# Antibody variants against a YqzH-like protein

The target is a YqzH-like protein from Bacillaceae.

Target sequence (residues written without a prefix): MDEKFLLKMLRNSFLQYGRDLNEDPLSKDDYIQLIKKAAIEKDPNTEWYEVIEDVVYAYITNQE

Starting Fv (heavy chain H: and light chain L:, each numbered sequentially): VH: QVQLVQSGAEVKKPGASVKVSCKAFGYTFTKRFTHWVRQAPGQGLEWVGWINNKYGATNYAQKFQGRVTMTRDTSISTAYMELSRLRSDDTAVYYCARPNSELRNLGIWGQGTMVTVSS VL: DIQMTQSPSSVSASVGDRVTIACRASESISKHLNWYQQRPGKAPQLLIYAASTLHSGVPSRFSGSGSGTDFTLTINSLQPEDFATYYCQQSFSLKSTFGGGTKLEIK

Predicted structure:
């Protein structure tokens, strides 16, 4: 999968929830963890956009 | 511990506006969304919208677009829902709710605010 | 908006019965379907999330199943305290929606 394409999906997903990554970027650690989580959760029966949406939502709302 | 406390009941005339508040306790307010859900007497639940408490971005059900405004004040951990141009079928209990997990559920609910619109 | 169709609108059953409530989405919502229980005069309470995962403290007689567009809530061995109204909710879309509700009455 093209990393530029994944990054674009990530940026678009954050923006839908009101976070512009150009103005409020992710830390390196958070970026790496989001991509790792997406790669782990991706399987042949899911689309990348579904996985990206799920990991972004979890990141934004994970307040344990 | 974790709870949402809403403002008291309101009685309004048609054409007026109402603003309901929802104060959050026991969690980091800016790391969660606040949702609003209403229920007319004897009827089902109706999702009104959400606000991202940190950034203030909102999303409203199409039915309420143009009449609802959701805001928040992060300094007092409080979300607001304002509904304008009230009509009698806006009579309902209005709940605020918070997602409980990354799976987009609504695990924590306020006690509800009754808004009565009568001529 | 994604429409959620819930059936039946009401059901009467006896203690010990198995009750099944259906929820259908107008388009695929993957597994992003939640179930709520609402007792009269109270706020709704989360029962099941992610279609089949029981929320903490929910009795094991409750179960959820489905993916895509067709979902069910099942109550095995119905108890008197299960008298309530049940709602499904899709949380897949940026705009969430609820089903119309199912009122469960105990004979």

Every structure and binding outcome here comes from prediction, not measurement.

## The heavy-chain loops

The H:R104V variant is examined for binding to the target, and the prediction is a loss relative to the starting design. In CDR-H3, H:Arg104 forms a salt bridge with Asp54, hydrogen bonds to the backbone of Glu53 and lies against Tyr57, all in a helical part of the target. With valine, no reliable bound arrangement emerges. A short, uncharged side chain presumably cannot replace arginine's reach and charge, and the start remains the working design.

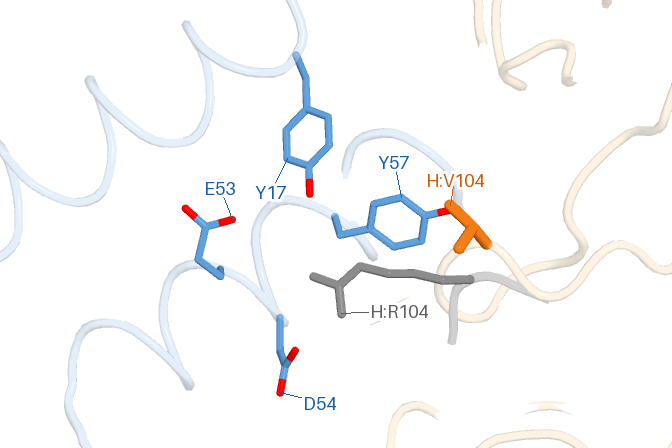
H:R104V is laid onto the earlier pose near Glu53, Asp54 and Tyr57, with the old side chain gray, the new one orange and target residues blue. Throughout, dashed lines are the polar contacts of just the one model drawn; the text follows the consensus of the predictions, so the two can differ.

When H:K31R is introduced, the modelled complex is about as tight as before. H:Lys31 in CDR-H1 rests against Gln63, near the target's C-terminus. Arginine keeps that contact and adds a hydrogen bond to the Gln63 backbone, while the backbone of H:Leu103 gains one to Tyr57. The extra bonds bring no clear benefit, so lysine stays.

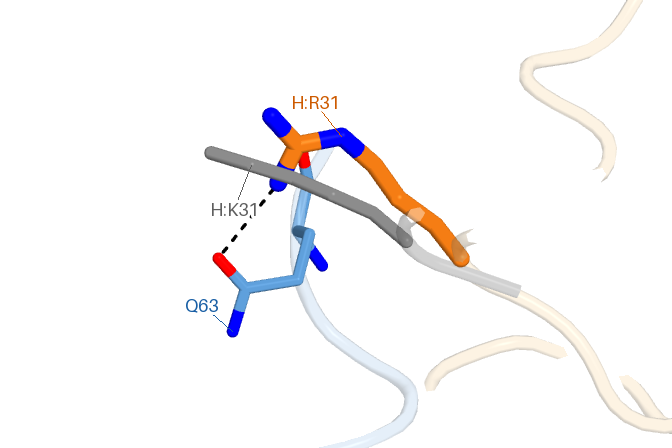
H:K31R is shown beside target Gln63.

After H:Y55D, the binder is predicted to bind more loosely. H:Tyr55 in CDR-H2 covers Gly18 and Arg19 and hydrogen bonds to Arg19 and Asp24, whereas the aspartate variant cannot be placed with confidence. Aspartate might look like a partner for Arg19, but it probably gives up too much packing surface and may be repelled by Asp24. The edit is dropped.

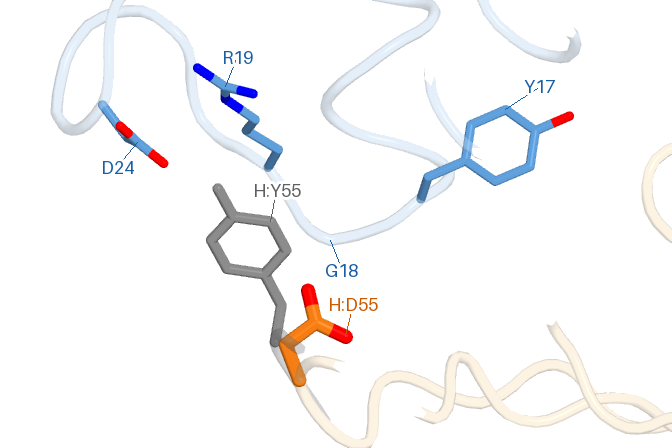
H:Y55D is shown with target Tyr17, Gly18, Arg19 and Asp24.

## Around Asp54 and Tyr17

With L:H32F, the predicted association with the target deteriorates. L:His32 in CDR-L1 hydrogen bonds to Asp54. Phenylalanine keeps a ring at this position but has no polar group to offer a carboxylate, which may be why the model finds no convincing pose. The working design keeps histidine.

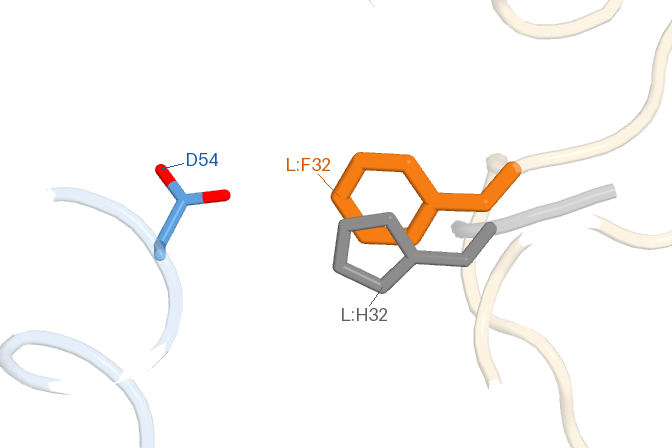
L:H32F is shown next to target Asp54.

Once H:N100H is in the sequence, affinity is expected to be essentially unchanged. Although this position belongs to CDR-H3, neither asparagine nor histidine makes a persistent contact with the target. That would explain the indifference, and the edit is not carried forward.

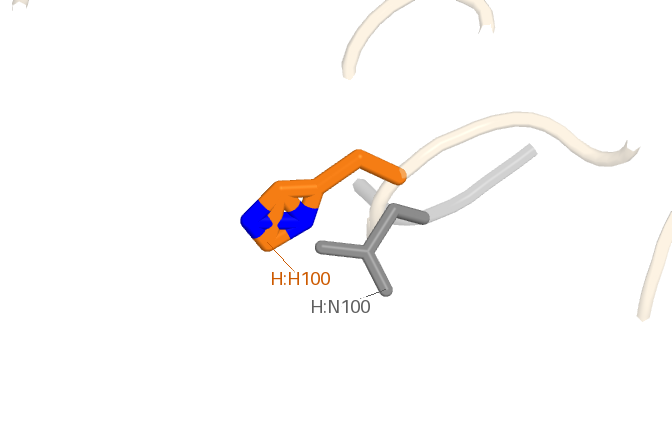
H:N100H is shown with no target residue near enough to draw.

For the H:W50L variant, computed binding falls short of the working design. H:Trp50 in CDR-H2 presses against Tyr17, and with leucine the complex has no dependable pose. Leucine is also hydrophobic, so the likely requirement is the broad, flat face of the indole. Tryptophan stays.

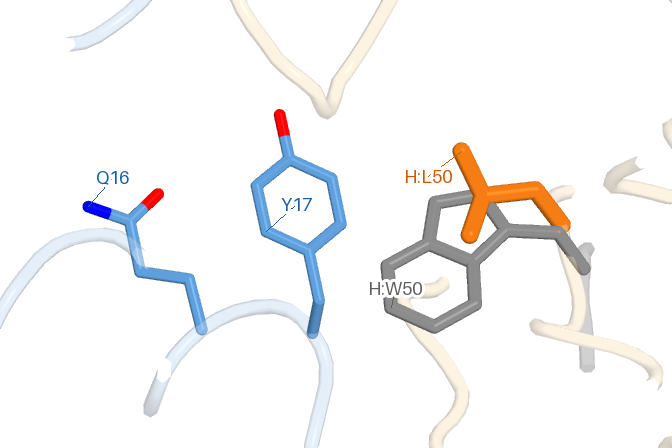
H:W50L is shown with target Gln16 and Tyr17.

When H:N52L is introduced, the predicted complex is neither clearly tighter nor weaker. H:Asn52 in CDR-H2 hydrogen bonds to the Tyr17 backbone, while leucine instead packs against Tyr17 and Ile60. Elsewhere, H:Phe33 meets Tyr57, H:Ala57 meets Tyr17 and the H:Leu103 backbone bonds to Tyr57, but H:Tyr55 loses its bond to Asp24. This looks like an even trade between polar contacts and packing, and asparagine is retained.

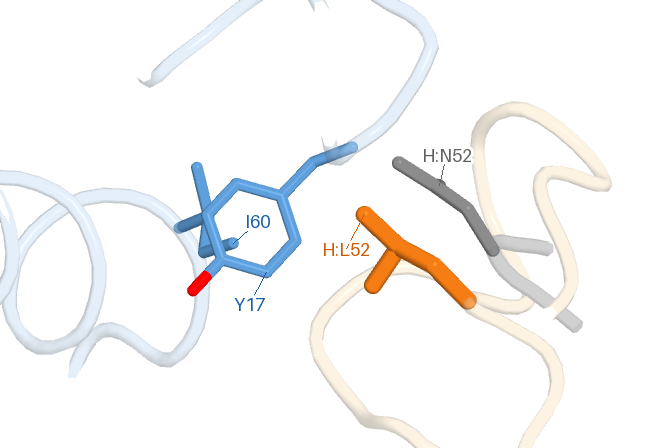
H:N52L is shown with target Tyr17 and Ile60.

After L:H32K, the binder is predicted to bind far more tightly. The histidine's hydrogen bond to Asp54 becomes a salt bridge from L:Lys32. H:Arg104 also gains a hydrogen bond to Tyr17, while H:Arg32 loses its bond to the Thr61 backbone. Phenylalanine, histidine and lysine thus rank in the order one would expect opposite a carboxylate: nonpolar, polar, then positively charged. Charge complementarity is the likely explanation, and this variant becomes the working design.

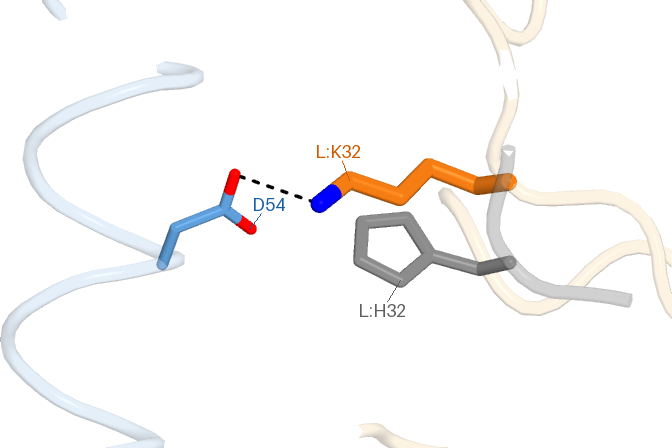
L:H32K is shown next to target Asp54.

## CDR-H2, CDR-H3 and the target's loops

With H:S101N, the modelled association seems to hold. H:Ser101 in CDR-H3 bonds to Thr61 through its own backbone, whereas asparagine only grazes Tyr57, Thr61 and Asn62. H:Arg32 regains its bond to the Thr61 backbone, which may compensate. The working design keeps serine.

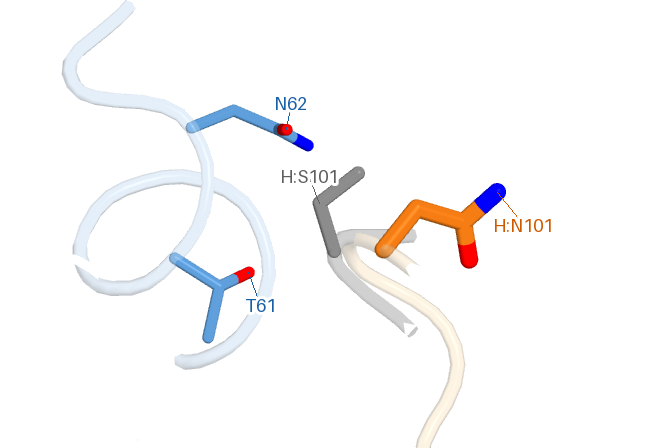
H:S101N is shown with target Thr61 and Asn62.

Once H:Y55R + H:E102G are in the sequence, predicted affinity is higher. H:Arg55 preserves the tyrosine's packing against Gly18 and Arg19 and replaces its hydrogen bond to Asp24 with salt bridges to Asp24 and Glu64, although it sits near the like charge of Arg19. In CDR-H3, H:Gly102 makes only glancing contact, as the glutamate did. H:Ala57 now meets Tyr17 and L:Phe92 meets Tyr49, while the hydrogen bonds from H:Lys31 to Gln63 and H:Ser101 to Thr61 disappear.

Both edits make the binder more positive, which plausibly suits a site rich in acidic residues, but neither can be credited alone. Both enter the working design.

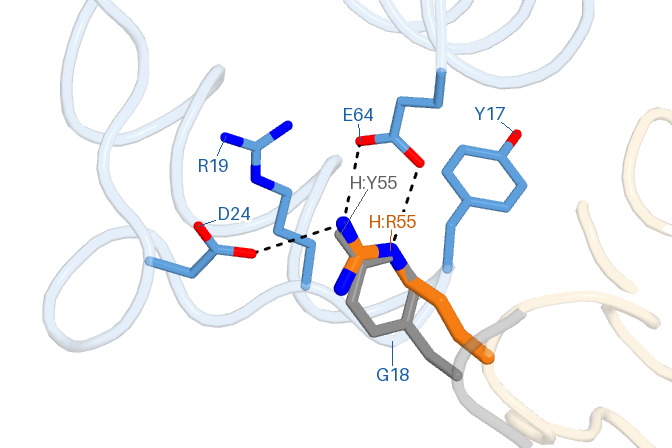
H:Y55R is shown with target Gly18, Arg19, Asp24 and Glu64.

For the H:R55S + H:L103Y variant, the binding prediction is parity with the working design. H:Ser55 gives up both salt bridges but touches Gly18 and hydrogen bonds to the Tyr17 backbone. In CDR-H3, H:Tyr103 makes the same backbone bond to Tyr57 as leucine. H:Lys31 picks up contacts with Gln63 and Glu64, and the H:Gly102 backbone bonds to Thr61, while L:Phe92 leaves Tyr49. The salt bridges therefore appear replaceable, at least in this combination. Neither edit is kept.

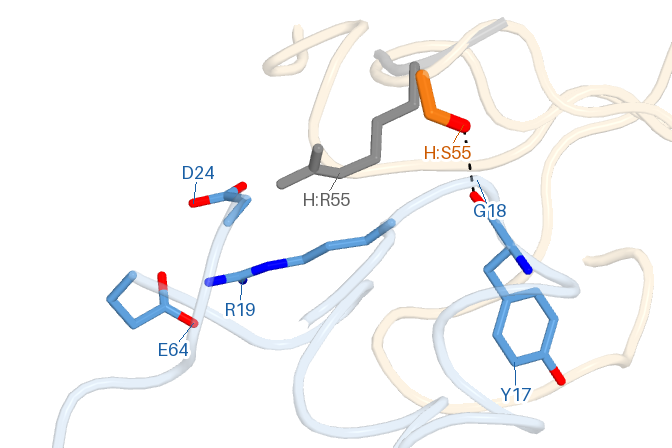
H:R55S is shown with target Tyr17, Gly18, Arg19, Asp24 and Glu64.

## CDR-H1 and the target's C-terminus

When H:R32S is introduced, the complex is predicted to be tighter. In the working design, H:Arg32 has no lasting target contact, and serine itself only brushes Ile60, Thr61 and Gln63. The gains lie with its CDR-H1 neighbours: H:Tyr27 settles against Gln63, and the backbones of H:Thr28 and H:Lys31 hydrogen bond to it.

A smaller side chain may let the loop fit the target's tail more closely. That apparently outweighs losing the H:Arg55 salt bridge to Glu64, the H:Ala57 contact with Tyr17 and the H:Leu103 bond to Tyr57. The edit is carried forward.

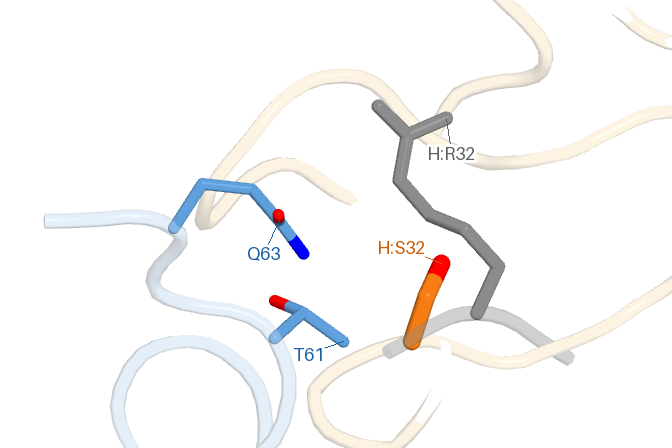
H:R32S is shown with target Thr61 and Gln63.

After H:K31N + L:S30Y, the binder is expected to bind far more loosely. Where H:Lys31 used its backbone to bond to Gln63, asparagine bonds to the Gln63 backbone and lies against Gln63 and Glu64. In CDR-L1, L:Ser30 hardly reached Glu50, while tyrosine packs against it and hydrogen bonds to Tyr49.

However, H:Tyr27, H:Thr28 and H:Ser101 all lose interactions with Gln63, even as H:Ser101 gains a bond to Thr61 and H:Leu103 one to Tyr57. A disturbed grip on Gln63 may contribute, but the contacts do not explain the size of the drop or show which edit causes it. Both are dropped.

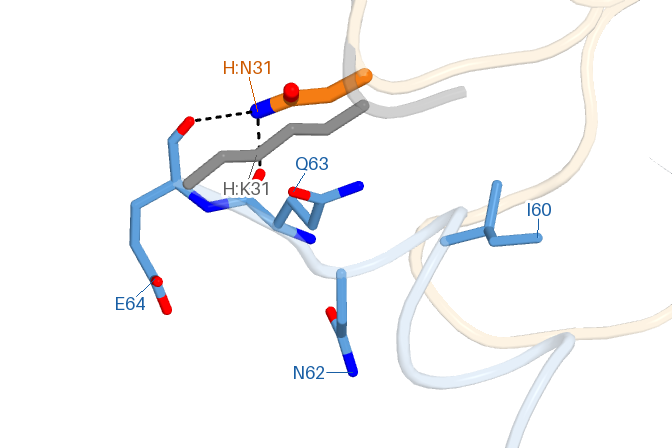
H:K31N is shown with target Ile60, Asn62, Gln63 and Glu64.

## Packing at Tyr17, Tyr57 and Gln63

With L:L94I, the computed association weakens. L:Leu94 in CDR-L3 contacts both Gln16 and Tyr17, but isoleucine reaches only Gln16, and H:Phe33 also loses contact with Tyr57. The two side chains are isomers, so shape is the probable cause: branching nearer the backbone seems to suit this spot less well. Leucine stays.

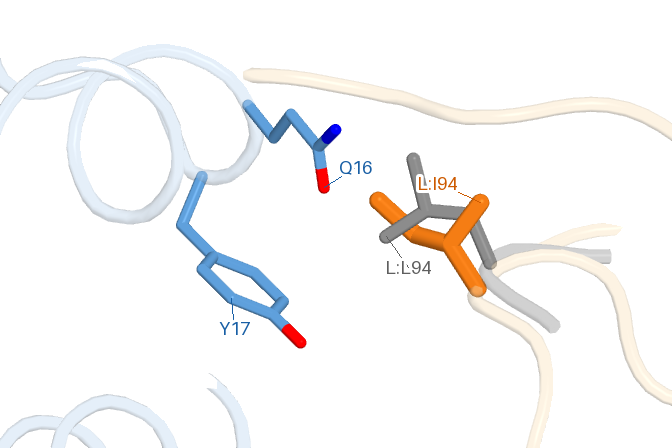
L:L94I is shown with target Gln16 and Tyr17.

Once H:S101L is in the sequence, affinity is predicted to be lower. In the working design, H:Ser101 sits against Gln63 and hydrogen bonds to its backbone. Leucine makes no stable contact, and H:Tyr27, H:Thr28 and H:Lys31 also let go of Gln63, with only a backbone bond from H:Leu103 to Tyr57 in return. Since asparagine was tolerated in an earlier background, the position seems to prefer a compact polar residue. Serine is retained.

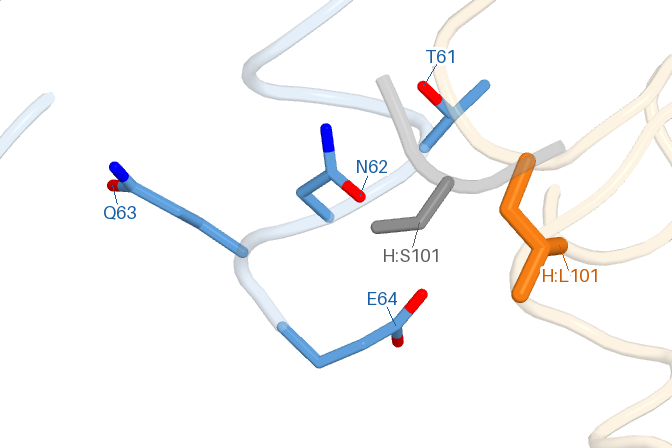
H:S101L is shown with target Thr61, Asn62, Gln63 and Glu64.

For the H:F33L variant, predicted binding shows a gain over the working design. H:Phe33 in CDR-H1 touches Tyr17, Tyr57, Ile60 and Thr61, and leucine keeps only the two tyrosines. Meanwhile, H:Ala57 returns to Tyr17 and H:Pro99 comes against Thr61. The smaller hydrophobic side chain may allow the surrounding loops to seat more closely. The edit joins the working design.

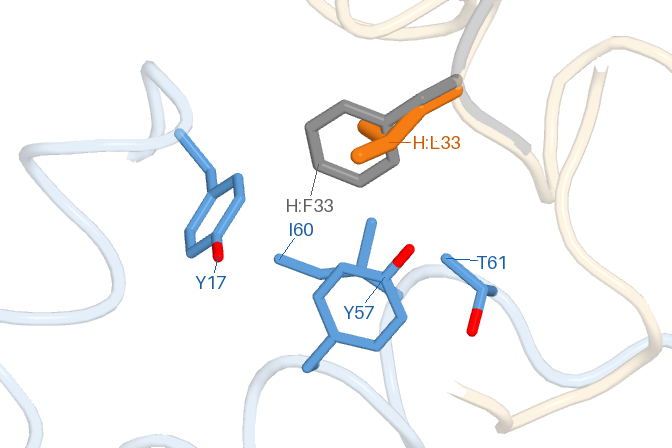
H:F33L is shown with target Tyr17, Tyr57, Ile60 and Thr61.

## The interface as a whole

The best design of the series carries H:R32S + H:F33L + H:Y55R + H:E102G + L:H32K. It is predicted to bind far better than the start, and its interface is modelled with confidence.

Its sequence is: VH: QVQLVQSGAEVKKPGASVKVSCKAFGYTFTKSLTHWVRQAPGQGLEWVGWINNKRGATNYAQKFQGRVTMTRDTSISTAYMELSRLRSDDTAVYYCARPNSGLRNLGIWGQGTMVTVSS VL: DIQMTQSPSSVSASVGDRVTIACRASESISKKLNWYQQRPGKAPQLLIYAASTLHSGVPSRFSGSGSGTDFTLTINSLQPEDFATYYCQQSFSLKSTFGGGTKLEIK

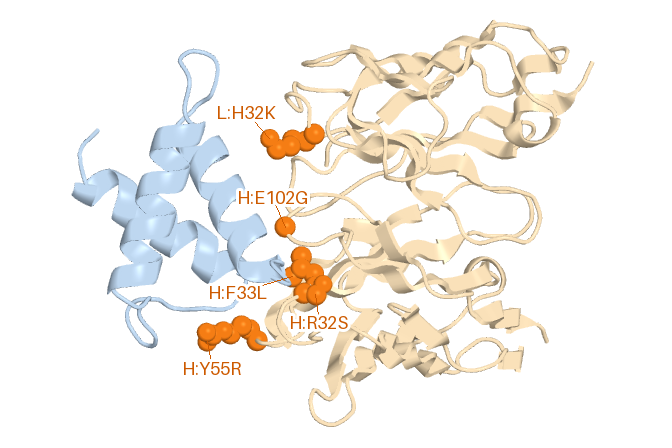
The final complex is shown with the target pale blue, the binder pale orange and the side chains that differ from the start as orange spheres.

The predictions favor positive charge at Asp54, supplied by H:Arg104 and L:Lys32. Around Tyr17, they favor hydrophobic side chains of particular shapes: a broad ring at H:Trp50 and leucines at H:Leu33 and L:Leu94. Packing can stand in for the hydrogen bond from H:Asn52. Facing Gly18, Arg19 and Asp24, H:Arg55 offers both packing and a salt bridge, although serine does about as well when paired with H:Tyr103.

Along Thr61 to Gln63, the predictions favor small residues and backbone hydrogen bonds. H:Ser32 appears to leave room for H:Tyr27, H:Thr28 and H:Lys31 to engage Gln63, while H:Ser101 bonds to Asn62 and Gln63 and H:Gly102 bonds to Thr61.

They argue against nonpolar replacements opposite Asp54, aspartate opposite Asp24, leucine in place of H:Trp50 or H:Ser101, isoleucine in place of L:Leu94, and the H:K31N + L:S30Y pair. Extra contacts at an edited residue do not by themselves mean tighter predicted binding, so check what its neighbours gain or lose as well.